# Substitutions in a minibinder against a DUF1643 protein

The target is a DUF1643 domain-containing protein from Flavobacteriales.

Target sequence: MRVHLNSAFVRLKQNMPMDDKAIEWLYLNNKTDTARYILGEKSQKMLACIGINPSTAKPAELDNTLESVQRIARFNGFDGWVMYNIYPLRATDPKELPAGMNIDHHLKNNEVVRRSVIDLEIDSIWAAWGNLIDTRDYLLPCLVDLYRNLSDLHLNWRIIEDTTQKGHPRHPLYKKAANELLAFDMDRYMREFSAPTTAQTPIHAMRGTHR

Starting binder: MDKEEINKAIEEAKKSLSRYIGDDEAPFEVKYEEESSKKKGKKRREIDIEVTQKMKNGDEVTLKLLRERIEKEEEE

Computed backbone of the complex, before any changes:
Amino acid sequence: MRVHLNSAFVRLKQNMPMDDKAIEWLYLNNKTDTARYILGEKSQKMLACIGINPSTAKPAELDNTLESVQRIARFNGFDGWVMYNIYPLRATDPKELPAGMNIDHHLKNNEVVRRSVIDLEIDSIWAAWGNLIDTRDYLLPCLVDLYRNLSDLHLNWRIIEDTTQKGHPRHPLYKKAANELLAFDMDRYMREFSAPTTAQTPIHAMRGTHR
Amino acid sequence: MDKEEINKAIEEAKKSLSRYIGDDEAPFEVKYEEESSKKKGKKRREIDIEVTQKMKNGDEVTLKLLRERIEKEEEE
């Protein structure tokens, strides 16, 4: 795919008097721009990253978090990147998210992410939500549901550096570009954080019961 | 970007949107805008293609393709 895309751009430069780099933005939001499901820079070799929820970023208007994602993706040899989130509602601070989960937003997010992972041929997925996953009771259950929905795809889960003191993968904000993506054992993470005695209730069990 | 490239990009966007939000047969709304400017003395063209589809629950989902092309410096 990368060679095919690069060949197309080289051909365009030869057929047109242009010396350019085309940037293709993927941006999937709802009409009111209260939810963002996808923001990325489309290319041949894509890295996916998963955060908590979208903030303010838009095509060509990246925030500091996504600038770090872009730099780290490029350092690790990816031509493009895509940002997904555990929950799709925009909020600059996750403490501003609603107290209760909207099941329709969650199910749509899972559906979109899965289809995007398949469509973009994602192989590597960078876990990047940090300790802020604790900000709302439904975020960890949403993550568990999202992970289960992707588990048959046998993705290569990655982190930067190590886990936080609480055991969560680190968030990309203010991280240096020269950060290698390291293998991350998501199955072990899920066993530690979704234990049935004290763990968050799975989203499927929460369906129709939240308020 | 010529007309053929624009139409191909629009059709790719429609396919991608359909795959992301399910097999919804609602019609697509397409917006196309092009702006020309200069960047470091070179001609710059920005192409903005926006494809929108209304979901059954009343929300609209938009896929936005934004491309930037910078022409070679003009010779005298």
């Amino acid at each position: 795919m990368r060679v095919h895309l690069n060949s197309a751009f080289v051909r365009l430069k030869q057929n047109m008097p242009m010396d350019d780099k085309a940037i293709e933005w993927l941006y999937l939001n709802n009409k009111t721009d209260t939810a963002r499901y996808i923001l990325g820079e489309k290319s041949q070799k894509m890295l996916a990253c998963i955060g908590i929820n979208p903030s303010t970023a838009k095509p060509a208007e990246l925030d500091n978090t996504l600038e770090s994602v872009q730099r780290i993706a490029r350092f690790n040899g990816f031509d493009g990147w895509v940002m997904y989130n555990i929950y799709p509602l925009r909020a600059t601070d996750p403490k501003e998210l609603p107290a209760g989960m909207n099941i329709d937003h969650h199910l749509k997010n899972n559906e979109v992410v899965r289809r995007s992972v398949i469509d973009l041929e994602i192989d590597s997925i960078w876990a990047a939500w940090g300790n802020l996953i604790d900000t709302r009771d439904y975020l960890l259950p949403c993550l568990v549901d999202l992970y289960r929905n992707l588990s048959d795809l046998h993705l290569n889960w990655r982190i930067i550096e190590d886990t936080t003191q609480k055991g969560h993968p680190r968030h990309p904000l203010y991280k240096k570009a020269a950060n290698e993506l390291l293998a991350f054992d998501m199955d072990r993470y899920m066993r530690e954080f979704s234990a049935p005695t004290t763990a968050q209730t799975p989203i499927h069990a929460m369906r129709g019961t939240h308020r | 970007m010529d007309k053929e490239e624009i139409n191909k990009a629009i059709e790719e966007a429609k396919k991608s949107l359909s795959r992301y939000i399910g097999d919804d047969e609602a019609p697509f709304e397409v917006k196309y805008e092009e702006e020309s400017s200069k960047k470091k003395g070179k001609k710059r063209r920005e192409i903005d293609i926006e494809v929108t589809q209304k979901m059954k629950n009343g929300d609209e989902v938009t896929l936005k393709l934004l491309r930037e092309r910078i022409e070679k410096e003009e010779e005298e």

All structures and binding outcomes here are computed predictions, not measurements.

## G22N and K64Y

Q: Binder loop residue G22 grazes target E111 and R115, while K64 in strand 3 rests on target Y27 and pairs with its backbone. After G22N and K64Y, is the binder predicted to bind more or less avidly?

A: Far less avidly, it seems, and the starting design remains the incumbent. No reliable bound structure emerges, and neither substitution can be blamed alone.

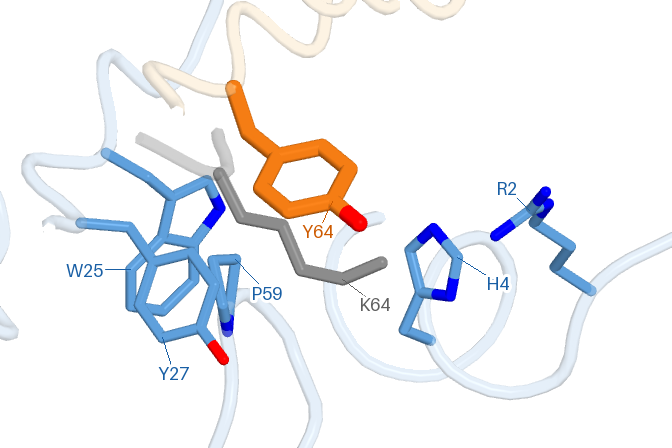
K64Y near target W25, Y27 and P59, with the old side chain gray, the new one orange and target residues blue. Dashes in these pictures mark polar contacts in a single prediction; the text follows the consensus of the predictions, so the two can differ.

## R69T

Q: Binder R69, in strand 3, touches target M18 and forms a salt bridge with D20. Does the R69T mutant outperform the incumbent in predicted binding?

A: Yes, and it becomes the incumbent. T69 only brushes target K21 and A22, while binder K64 gains contact with target P59. A short, β-branched residue may help the strand settle.

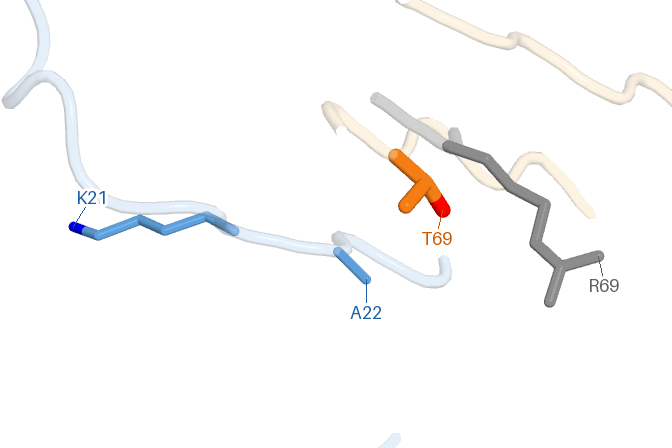
R69T beside target K21 and A22, with the old binder laid onto the new pose.

## I21E

Q: Binder I21, in helix 1, lightly touches target E111, V112 and R115. If I order I21E, should I expect better or worse binding?

A: Far worse; predicted binding drops, with no dependable pose. Placing an acid near target E111, or losing a hydrophobic side chain, may be responsible.

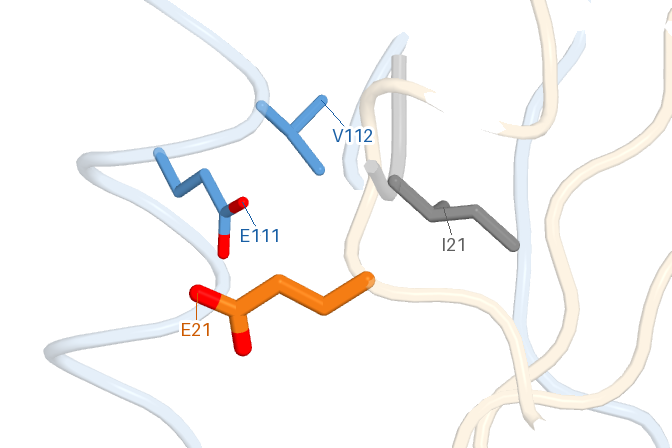
I21E laid onto the earlier pose, near target E111 and V112.

## E60I

Q: Binder E60, in strand 3, holds target K31 through packing, a salt bridge and a backbone hydrogen bond. After E60I, is modelled binding more or less avid?

A: Apparently neither, so E60 stays. I60 still touches target K31, but the binder shifts and the backbone bond moves to target N29. Binder R19 and Y20 lose their polar links to target D119. The charge at position 60 seems dispensable.

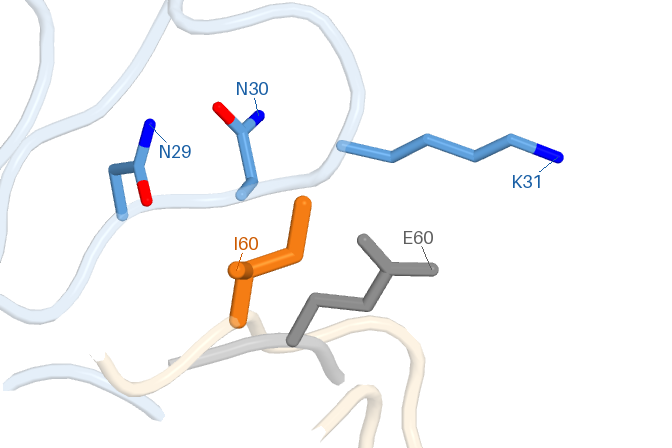
E60I near target N29, N30 and K31, with the old binder laid onto the new pose.

## S37Q and L66R

Q: Binder S37, in strand 1, has no lasting target contact, while L66 in strand 3 lies against target W25 and bonds to its backbone. Is the mutant with S37Q and L66R predicted to outperform the incumbent?

A: No, it underperforms. Q37 remains out of contact, and R66 keeps both interactions while adding a hydrogen bond to the backbone of target P59. These contacts do not explain the decline.

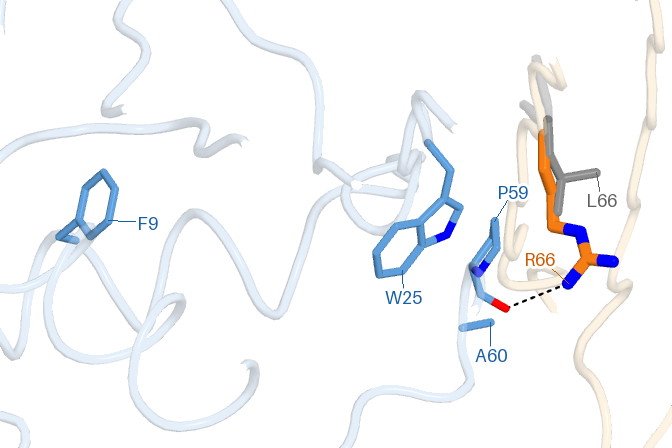
L66R among target F9, W25, P59 and A60.

## K64V

Q: Binder K64 now lies against target Y27 and P59. I'm considering ordering K64V; is it expected to bind better or worse?

A: Much worse. V64 still touches target P59, but the binder moves and the backbone bond switches from target Y27 to W25. Lysine's long, flexible chain may keep the strands aligned in a way that valine, and perhaps tyrosine, cannot.

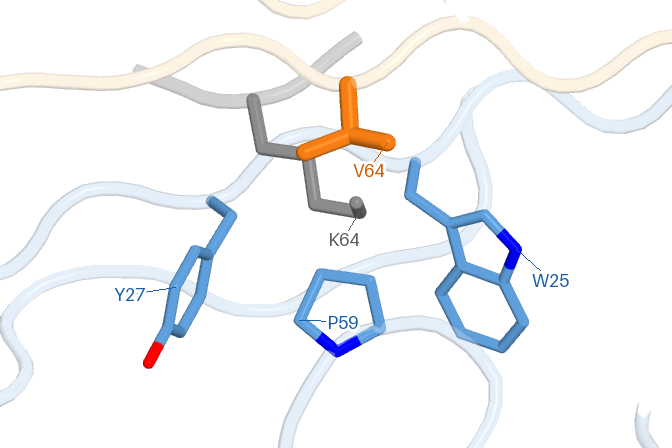
K64V beside target W25, Y27 and P59.

## T62D and E71Q

Q: Binder T62, in strand 3, pairs with the backbone of target N29, while binder loop residue E71 has no consistent partner. After T62D and E71Q, is predicted binding more or less avid?

A: Far less avid, it seems, with no trustworthy pose. Aspartate suits β-strands poorly and may disrupt the pairing, though its effect cannot be separated from that of E71Q.

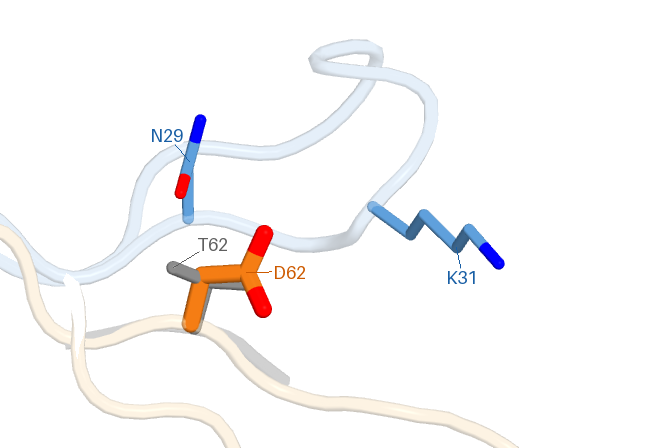
T62D near target N29 and K31.

## D59E and R67I

Q: In binder strand 3, D59 grazes target K108, and R67 forms a salt bridge with target E24. Does the mutant with D59E and R67I outperform the incumbent in computed binding?

A: Yes, and both substitutions carry forward. In a shifted pose, E59 hydrogen-bonds to target N30, Y37 and H105 and forms a salt bridge with K108. Binder I67 nestles against target F9, L12, K13 and M16. The longer acid, the hydrophobic packing or both could account for the gain.

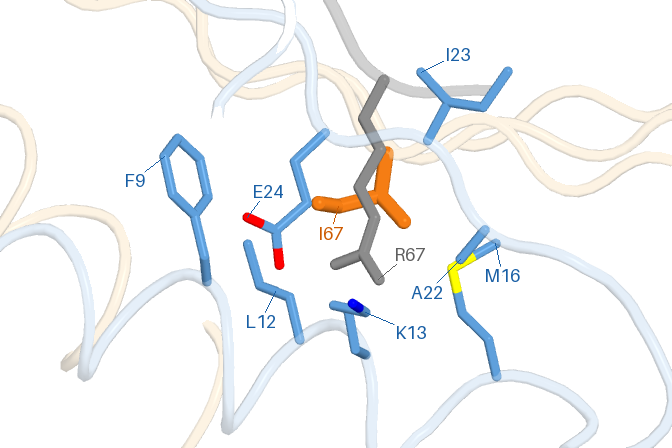
R67I among target F9, L12, K13, M16 and E24, with the old binder laid onto the new pose.

## G22L

Q: Binder G22 still only skims target E111 and R115. Should I expect better or worse binding if I order G22L?

A: Worse; predicted binding drops sharply. L22 presses against both residues, but other contacts vanish, including that of binder I67 with target F9. The loop may need glycine's flexibility, which would also fit the mutant containing G22N.

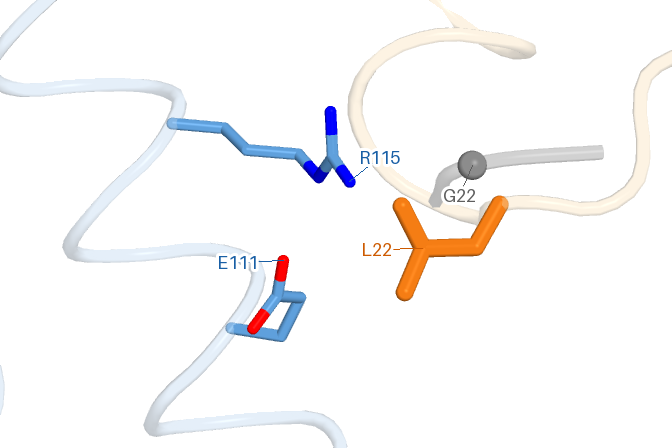
G22L beside target E111 and R115.

## I67M

Q: Binder I67 sits against target F9, L12, K13 and M16. After I67M, is the binder predicted to bind more or less avidly?

A: Far more avidly, it seems, making this the incumbent. M67 touches target F9, L12, K13 and E24. Helix contacts change too: binder A9 gains target A8 and binder R19 gains packing with target N6 and D119, while binder Y20 loses some packing. Unbranched, flexible methionine probably fits this patch better than rigid isoleucine or charged arginine.

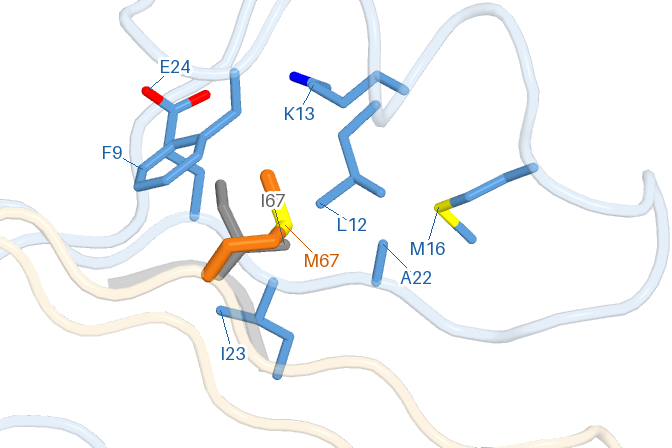
I67M among target F9, L12, K13, M16 and E24.

## V61L

Q: Binder V61, in strand 3, contacts target L28. Does V61L outperform the incumbent in modelled binding?

A: No, they perform alike, and V61 stays. L61 instead reaches target N30, Y37 and K108, apparently an even trade.

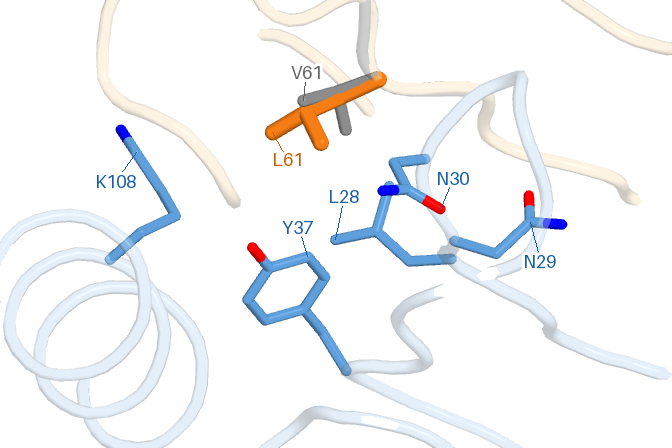
V61L near target L28, N30, Y37 and K108.

## S16F and I70E

Q: Binder S16, in helix 1, makes no stable target contact, and I70 in strand 3 pairs with the backbone of target K21. If I order S16F with I70E, is binding expected to be better or worse?

A: Far worse. F16 reaches target L5 and D119, but the pose changes, E70 loses the backbone bond, and binder Y20 loses its hydrogen bond to target D119. Crowding by phenylalanine or an acid near target D20 could each contribute.

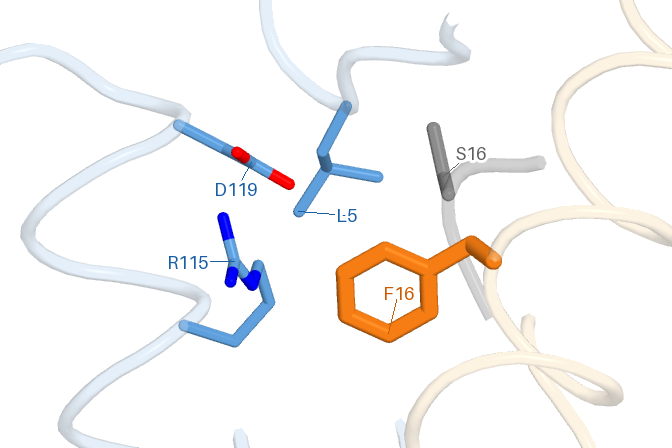
S16F near target L5, R115 and D119.

## S16F and R19S

Q: Binder R19, a helical turn from S16, touches target N6, forms a salt bridge with D119 and makes a backbone hydrogen bond to R115, though it lies near the target's positive K42. Is the mutant with S16F and R19S predicted to outperform the incumbent?

A: No, it underperforms. F16 meets target V3, L5 and R115, but binder S19 has no steady partner, and binder Y20 loses target L26 and I38. Both S16F mutants disturb Y20, which suggests crowding, but neither isolates that substitution.

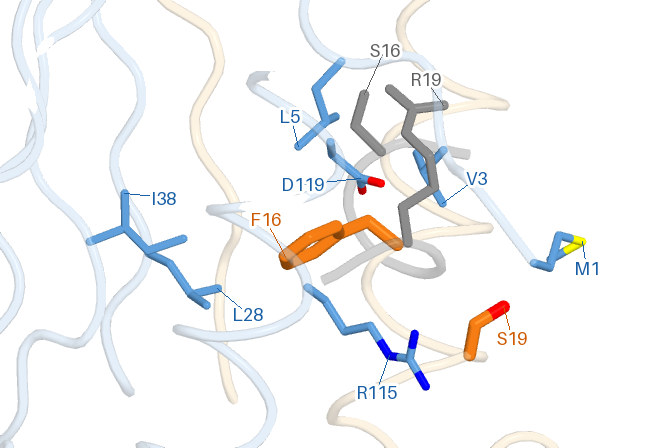
S16F and R19S near target V3, L5, R115 and D119.

## E60I revisited

Q: Binder E60 retains its salt bridge and backbone bond to target K31. After E60I in the present incumbent, is predicted binding more or less avid?

A: Apparently neither, and E60 is kept. I60 preserves the backbone bond and packing with target K31, again suggesting that the salt bridge adds little.

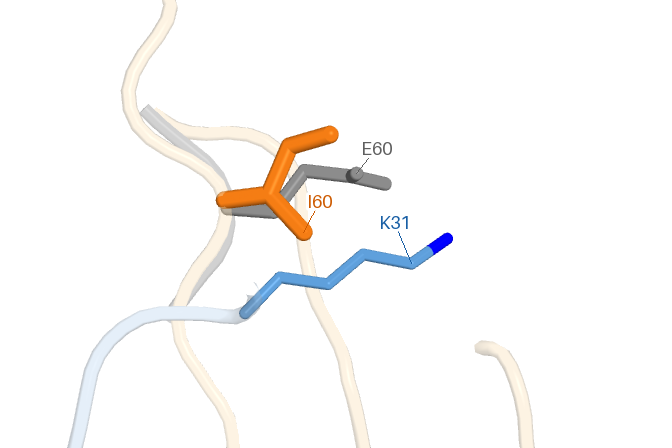
E60I beside target K31.

## E12K

Q: Binder E12, in helix 1, rests on target A8. Does E12K outperform the incumbent in computed binding?

A: No, it underperforms by a wide margin, and no convincing complex forms. Repulsion from nearby target K42 is possible, but the contacts do not establish a cause.

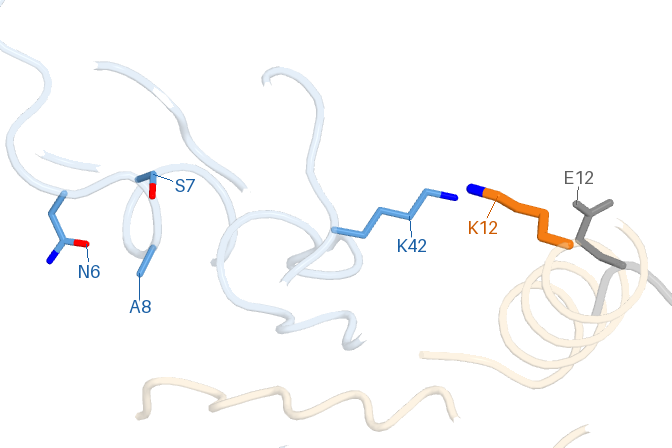
E12K near target N6, S7, A8 and K42.

## The final design and what the target favors

The best design is the I67M mutant, which differs from the start by D59E, R67M and R69T. It is predicted to bind far better than the start, with a confidently modelled interface.

Final sequence: MDKEEINKAIEEAKKSLSRYIGDDEAPFEVKYEEESSKKKGKKRREIDIEVTQKMKNGEEVTLKLLMETIEKEEEE

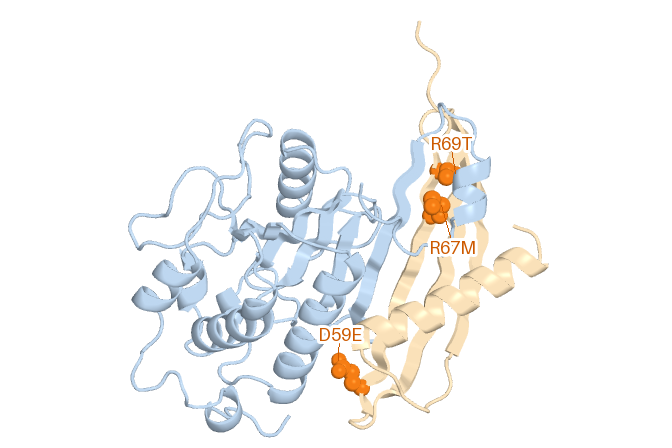
The final complex, with the target pale blue, the binder pale orange and the side chains changed by D59E, R67M and R69T as orange spheres.

The predictions favor a binder strand that extends the target's sheet: binder positions 60, 62, 64, 66, 68 and 70 pair with the backbones of target K31, N29, Y27, W25, I23 and K21. Along this strand they favor lysine at 64, threonine at 69 and especially a flexible hydrophobic methionine at 67, against target F9 and L12. Binder E59 reaches target Y37, though its benefit is never isolated. Position 60 tolerates isoleucine, and 61 tolerates leucine.

The binder's helix supplies a second grip, with R19 and Y20 holding target D119, and Y20 also lying against target L26 and I38. The predictions disfavor lysine at binder position 12, glutamate at 21, leucine in place of G22 and valine at 64. S16F, R19S, T62D, L66R and I70E are also suspect, although each appears only in double mutants. Added contacts do not ensure better predicted binding, particularly when they displace existing ones.